# Fitting a helical minibinder to a MIP18 family-like protein

A protein surface that mixes nonpolar and charged side chains poses a double problem: a binder must cover the nonpolar groups while leaving the charges with water or a suitable partner. The target here, a MIP18 family-like domain-containing protein from Bacillota, presents such a surface to a 74-residue minibinder. All structures and outcomes below are computed predictions, untested by experiment.

Target sequence: MNNSADLRREPTRPADREALARTLLRNVYDPEIGLNIIDLGLVYDLQVDEQDRCRVLMTFTTAGCPVGGHLVNEVYEALTVLGFADVKVDITFDPPWSPQRMSPEARQQLGWP

Starting binder sequence: SKKLEKKLRKKARELVDELLENGDEDAALEKMAEFLAELEEEVDGEEKGYERRFFRNFKKLLKAFKELRRKKRN

Folding the sequences together gives this model.
């Protein structure tokens, strides 16, 4: 904490670390589509609590993705550099992923309307 | 080893906490770059272990933050 009492600066808090986690995950790519998992909408939920425990709920573009285990591990290890007290990555297919979850930037890159 | 992993995660937490405090970002980024340089000297080129993967991911974190800062200043 600095002595400026937040007049020009914001203190570190779970929301700030959560935002950085999302930014970092933009470096994790789906190998089939070649776009990052944040822009693809594969991360359904990302939460950081007051004990700095990070929980990710994510999916894949197809059920039975052959590289799914590698992708989950890549997400887990990417997040460890943020120094969370704990990181847990869970997979769901409910609801299944759909292209409507993609960001406007991803849609533009793939030429989708 | 688990001891090495714990040491690296602890150091990373300290550096990331400094970065996020909205203090002197240039100084925080310099400390992170120094940590990367130390890691690079200790990482064997042949090993694909935890330390090399950690180095790679920490480097990506630095790139991501620098890009966000560049966009913010424009």
């Amino acid at each position: 904490m600095n002595n400026s009492a937040d007049l020009r600066r914001e203190p570190t808090r779970p929301a700030d670390r959560e935002a950085l986690a999302r930014t970092l995950l933009r470096n994790v790519y789906d190998p089939e589509i070649g776009l990052n998992i944040i822009d693809l909408g594969l991360v359904y939920d990302l939460q950081v609590d007051e004990q700095d425990r990070c929980r990710v709920l994510m999916t894949f573009t197809t059920a039975g993705c052959p590289v799914g285990g590698h992708l989950v591990n890549e997400v887990y290890e990417a997040l460890t550099v943020l120094g969370f007290a704990d990181v847990k990555v869970d997979i769901t297919f409910d609801p299944p992923w759909s292209p409507q979850r993609m960001s406007p930037e991803a849609r533009q890159q793939l030429g989708w309307p | 080893s688990k001891k090495l992993e714990k040491k690296l995660r602890k150091k990373a937490r300290e550096l990331v906490d400094e970065l996020l405090e909205n203090g002197d970002e240039d100084a925080a980024l310099e400390k992170m770059a120094e940590f990367l340089a130390e890691l690079e000297e200790e990482v064997d080129g042949e090993e694909k272990g935890y330390e090399r993967r950690f180095f790679r991911n920490f480097k990506k974190l630095l790139k991501a933050f620098k890009e966000l800062r560049r966009k913010k200043r424009n």

Binder helices 1 and 3 initially cover target L20, V81 and L82, with salt bridges to target R17, D52 and E77. Residues belong to the binder unless marked as the target's. Each candidate is made from, and compared with, the baseline, meaning the best design so far.

## F58K

F58, in helix 3, rests against target V81. Following F58K, the binder is predicted to bind far more weakly, and the starting design remains the baseline. K58 still reaches target V81, so the likely cost is replacing an aromatic ring with a charged side chain beside nonpolar surface.

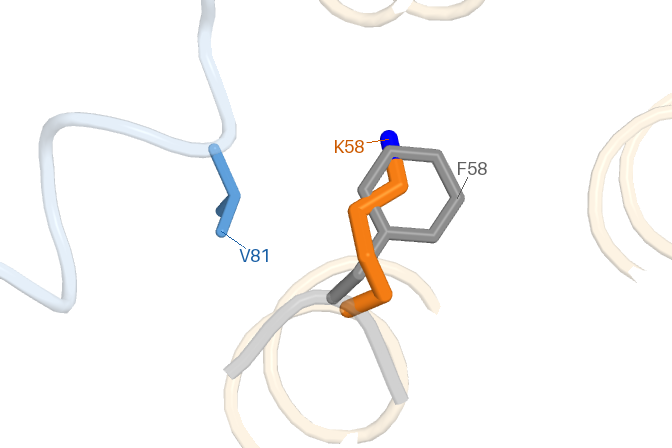
F58K beside target V81, with the old side chain in gray, the new one in orange and the target in blue. Here and below, any dashes link polar atoms that lie close in one sampled model; only those that persist from model to model count as bonds in the text.

## R13K/L20F

In helix 1, R13 forms a salt bridge with target D52 and a hydrogen bond to the backbone of target G83, while L20 touches target T12, R17 and L20. The pair registers as a predicted affinity gain and becomes the baseline.

K13 keeps the salt bridge but loses the hydrogen bond. F20 lies against target D16, R17 and L20, and A64 now meets target L24. The larger ring may cover this patch better, although neither mutation is tested alone.

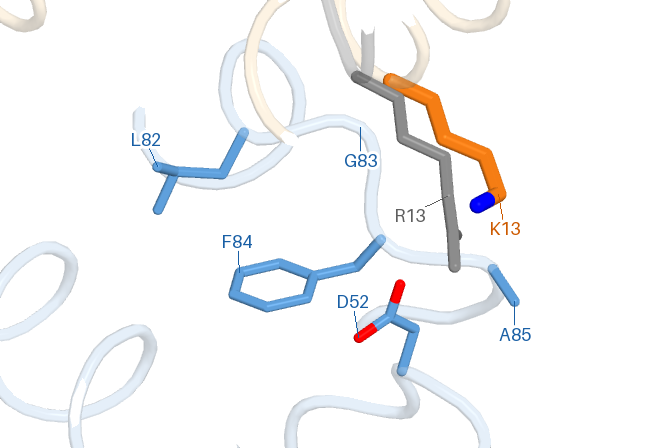
R13K near target D52, L82, G83, F84 and A85.

## R69M

R69, in helix 3, has no steady contact with the target. The R69M variant is modelled as a better binder than the baseline and is carried forward.

M69 makes no steady contact either. Elsewhere, E5 gains a hydrogen bond to target Y76, Y50 meets target E77 and F54 meets target T80, while R53 loses its packing against target E77. The effect may be an indirect adjustment in how the helices sit, but the contacts do not reveal its cause.

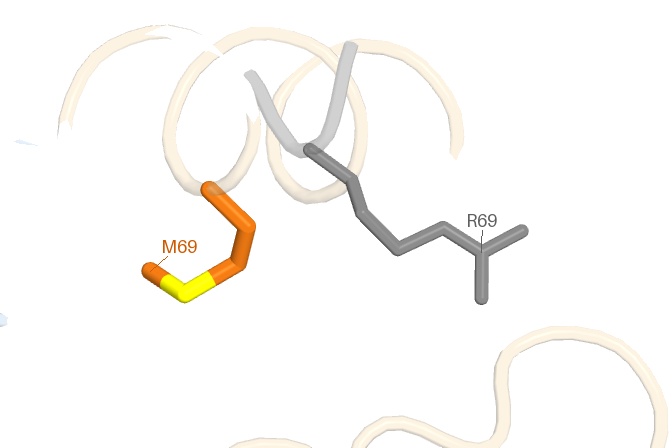
R69M, with no target residue close enough to be drawn.

## E21A/F55L

E21, in helix 1, grazes target R9, and F55, in helix 3, has no lasting target contact. In the predictions, E21A/F55L appears to compromise binding severely and is discarded.

Neither new residue engages the target, and the contacts just gained by E5, Y50 and F54 disappear. A smaller side chain at position 55 might disturb the binder's own packing, but this candidate cannot separate the mutations.

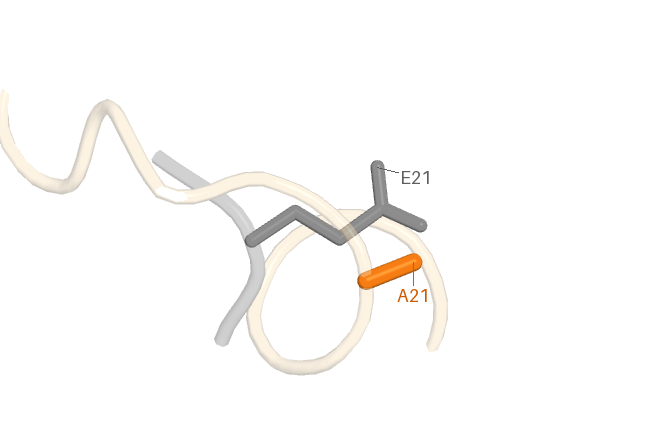
E21A, with the old binder laid onto the new pose and no target residue within drawing range.

## L39V

L39 lies in helix 2, without a steady target partner. Following L39V, predicted binding is about as strong as before, so the baseline stands. Valine also stays off the interface, and the smaller, branched side chain seems to be tolerated.

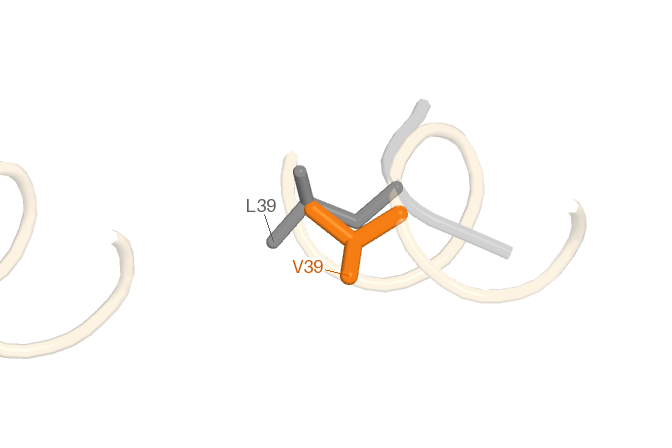
L39V, with no target residue near enough to show.

## L61A

L61, in helix 3, sits against a nonpolar cluster of target L20, L24, V81 and L82. Shortening it to alanine registers as roughly neutral for predicted affinity, and leucine is retained.

A61 reaches only target L24. The salt bridge from D17 to target R17 and the contact of F65 with target L20 also go, while E67 meets target T23. The contacts do not explain why these losses cost so little.

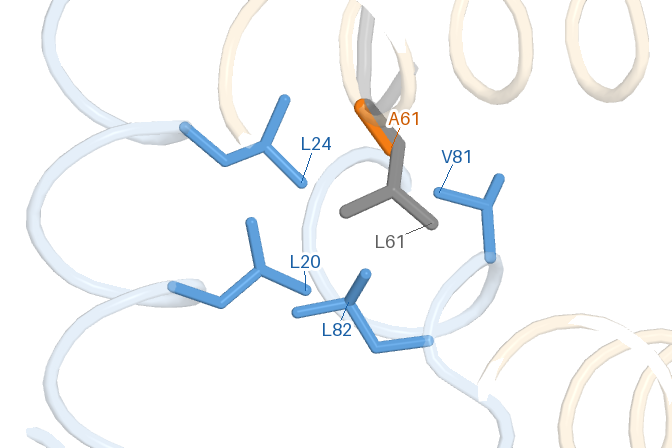
L61A among target L20, L24, V81 and L82.

## E42F

E42, in helix 2, makes no persistent target contact. The E42F variant is predicted to be a far worse binder than the baseline and is dropped.

F42 also lacks a target partner, yet E5, R9 and Y50 lose contacts with target Y76, T80 and E77, respectively. New contacts by R53, K60 and E67 apparently fail to compensate. Exchanging a charge for a bulky ring may alter the helical bundle.

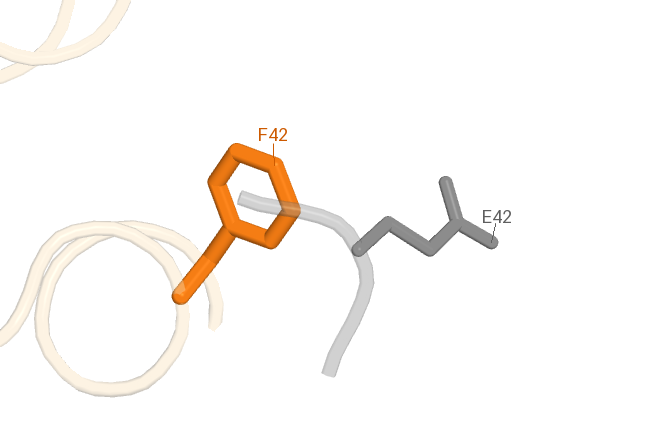
E42F, with the old binder laid onto the new pose and no target residue close enough to draw.

## E21A/K72R

E21 brushes target R9, while K72, in helix 3, forms a salt bridge with target D16. In the predictions, E21A/K72R appears neutral and is not adopted.

A21 has no steady contact, and R72 preserves the bridge, as its positive charge allows. R9 and Y50 lose their packing against target T80 and E77. Tolerance of E21A here points to F55L as the likelier cause of the earlier loss.

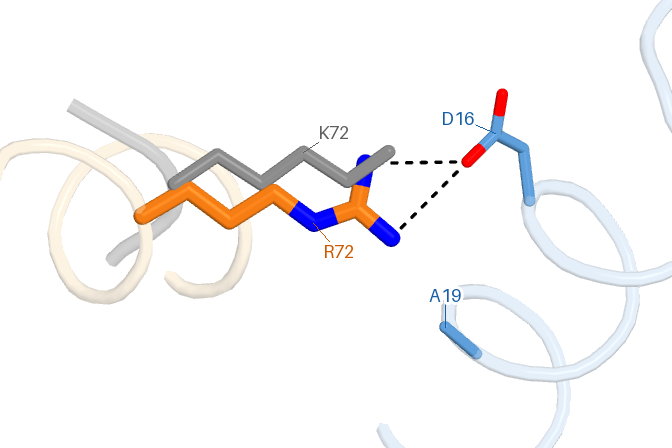
K72R near target D16 and A19.

## A12G/L61A

A12, in helix 1, touches target V81, part of the cluster that L61 covers. Following A12G/L61A, the binder is expected to bind about as strongly as before, leaving the baseline unchanged.

G12 only skims target V81 and L82, and A61 keeps only target L24. Contacts from E5, Y50 and N57 lapse, and K71 approaches the like-charged target R26. These changes leave the neutral outcome unexplained.

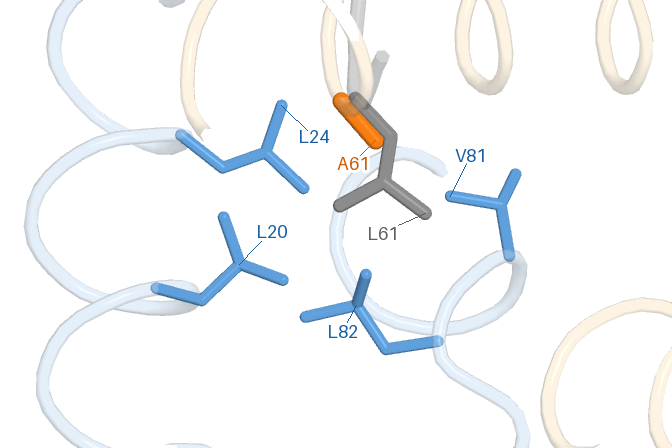
The L61A mutation of this pair, with target L20, L24, V81 and L82.

## E5K

E5, early in helix 1, lies against target Y76 and hydrogen-bonds to it. The charge reversal registers as a large predicted affinity loss and is rejected.

K5 has no steady target contact, and Y50, F54 and F58 lose packing against target E77, T80 and V81, respectively. Glutamate can accept a hydrogen bond from tyrosine, whereas charged lysine cannot. However, some neutral candidates also lose this bond, so the added positive charge in a lysine-rich stretch may matter too.

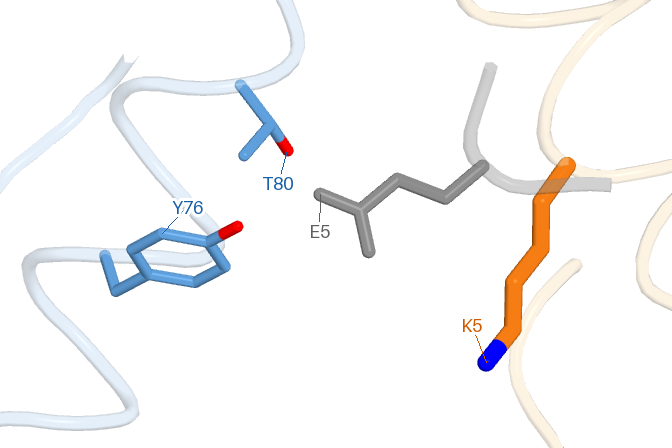
E5K near target Y76 and T80.

## F54W/L61M

In helix 3, F54 covers target T80 and V81, and L61 covers the nonpolar cluster. The F54W/L61M variant is modelled as about as good a binder as the baseline, which stays in place.

W54 keeps its neighbors and adds a hydrogen bond to target T80. M61 spans the same cluster as leucine, while N57 loses target V81. Both replacements are large and mostly nonpolar, which probably makes them easy to accommodate.

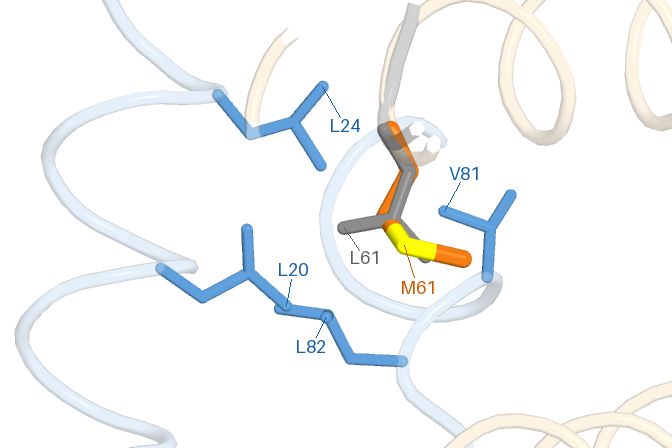
L61M against target L20, L24, V81 and L82.

## F20V

In the current baseline, F20 rests on target T12, D16 and L20. In the predictions, F20V appears to compromise binding, so phenylalanine stays.

V20 loses this packing and makes only a backbone hydrogen bond to target R9. Valine is probably too short for a patch that both leucine and phenylalanine can reach.

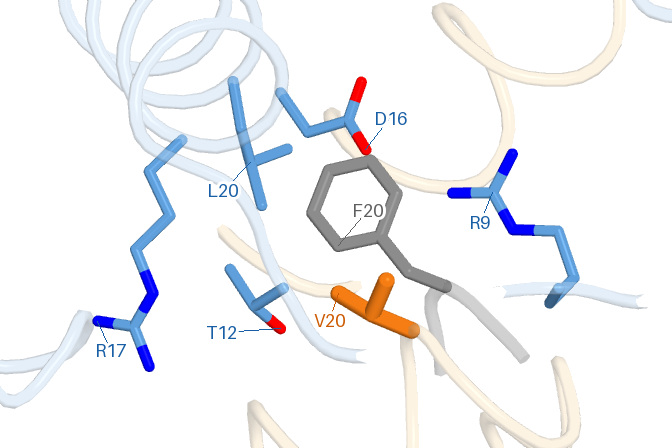
F20V with target R9, T12, D16, R17 and L20.

## N22T/L39V

Neither N22, in helix 1, nor L39, in helix 2, holds a steady target contact in the baseline. Following N22T/L39V, computed binding is essentially unchanged, and neither mutation is kept. The new side chains also stay clear of the target, consistent with their small effect.

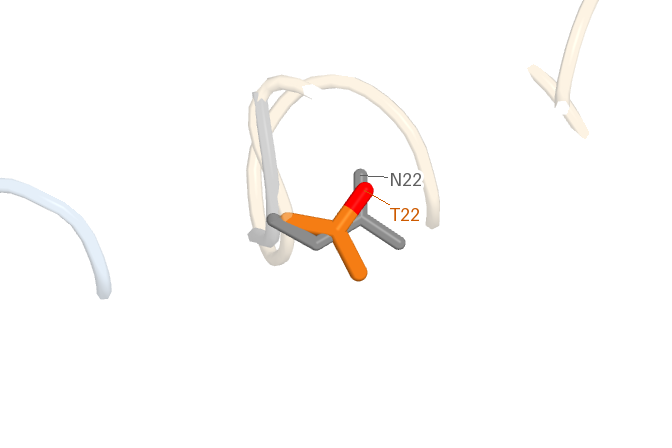
N22T, with no target residue within drawing range.

## Y50W/L68Y

In helix 3, Y50 leans on target E77, and L68 on target A19 and L20. The pair registers as a large predicted affinity loss and is set aside.

W50 scarcely reaches target E77, whereas Y68 keeps its neighbors and adds a hydrogen bond to target D16. R9 loses target T80, and D17 loses its bridge to target R17. Extra bulk may unsettle the fit, though neither mutation can be blamed individually.

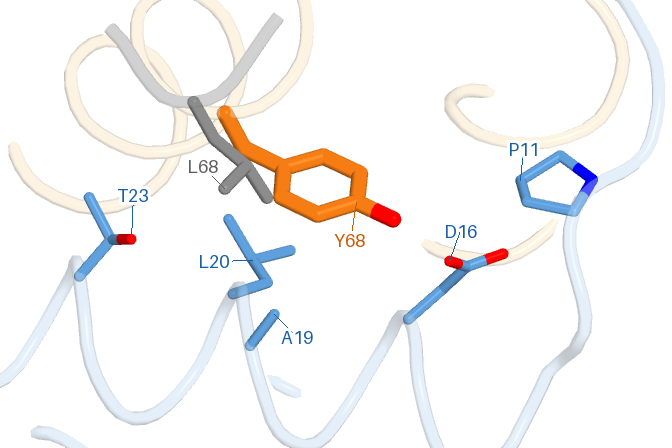
L68Y near target P11, D16, A19, L20 and T23.

## A64N

A64, in helix 3, sits against target T23 and L24. The A64N variant is predicted to be a far worse binder than the baseline, so alanine remains.

N64 keeps target T23 and hydrogen-bonds to target N27, but loses target L24. Contacts from E5, R9 and Y50 also vanish. A larger polar group likely fits poorly where a methyl group met leucine, even with a hydrogen bond in return.

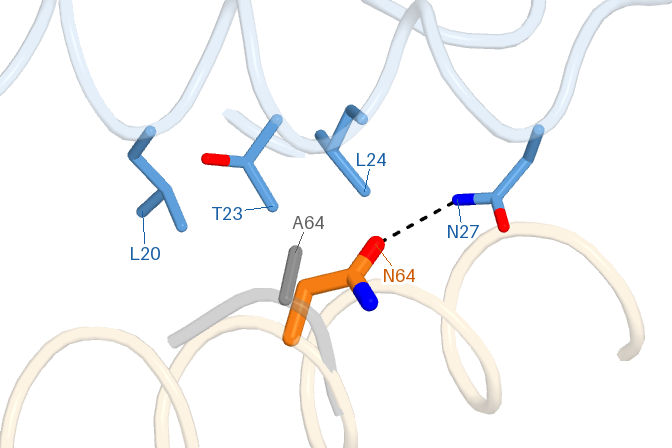
A64N beside target L20, T23, L24 and N27.

## A12G

A12, which touches target V81, is now mutated alone. In the predictions, A12G appears neutral, and the baseline holds.

G12 lightly brushes target V81 and L82. V16, D17 and N57 lose contacts with target L82, R17 and V81, respectively, while E67 gains target T23. As in A12G/L61A, this methyl group seems dispensable.

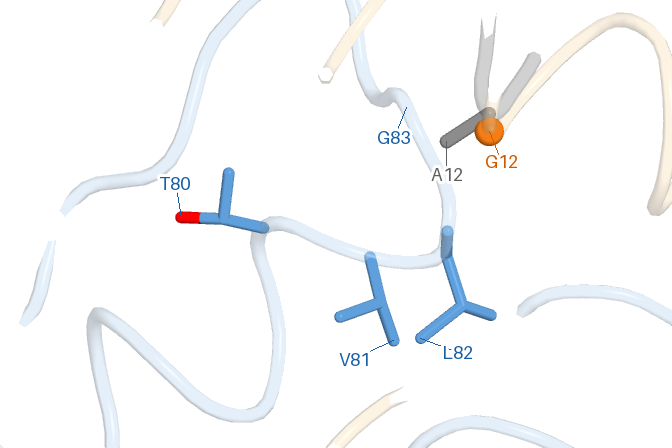
A12G near target T80, V81, L82 and G83.

## R9Y/N22L

In helix 1, R9 lies along target T80 and hydrogen-bonds to the backbone of target F84 and A85, while N22 has no steady partner. Following R9Y/N22L, predicted binding is about as strong as before, and the pair is not adopted.

Y9 keeps target T80 without the hydrogen bonds, and L22 remains off the interface. E5, D17 and Y50 lose their previous partners, but D17 now bonds to the backbone of target T12 and E18 forms a salt bridge with target R9. These exchanges may roughly cancel.

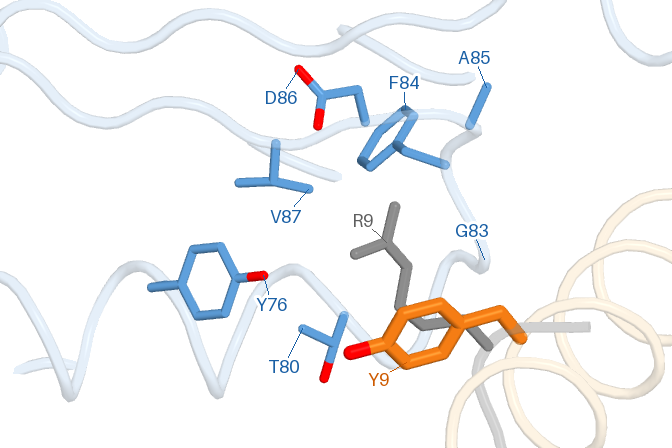
R9Y near target Y76, T80 and G83 through V87.

## The final design: R13K/L20F/R69M

The best design overall carries R13K/L20F/R69M. It is predicted to bind far better than the starting design, and its interface is modelled with confidence.

Final binder sequence: SKKLEKKLRKKAKELVDELFENGDEDAALEKMAEFLAELEEEVDGEEKGYERRFFRNFKKLLKAFKELMRKKRN

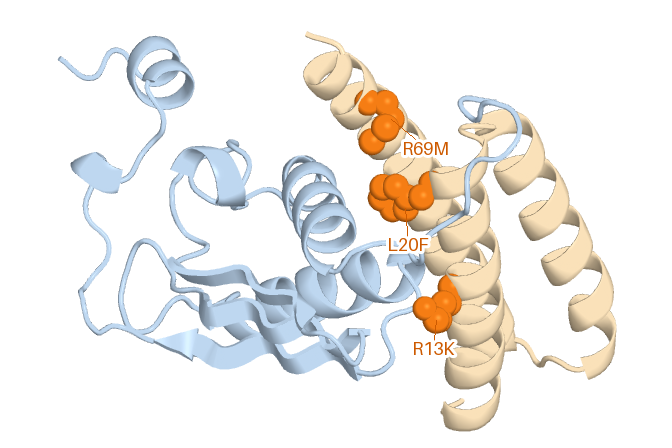
The final complex, with the target in pale blue, the binder in pale orange and the side chains that differ from the start as orange spheres.

## What this target wants from a binder

The predictions favor nonpolar coverage from helices 1 and 3: a side chain long enough to reach target L20 at position 20, phenylalanine at 58 against target V81, and a small alanine at 64 against target T23 and L24. Positions 12 and 61 tolerate smaller residues, and 54 accepts tryptophan alongside L61M.

Around this center, they favor glutamate at 5 near target Y76. Positive side chains at 13, 53 and 72 pair with target D52, E77 and D16, although the need for these charges is untested. Away from the interface, methionine is preferred to arginine at 69.

The predictions disfavor lysine at 5 or 58, valine at 20, asparagine at 64 and the bulkier pair Y50W/L68Y. Positions with little or no target contact also need care, since E42F and E21A/F55L both sharply weaken predicted binding.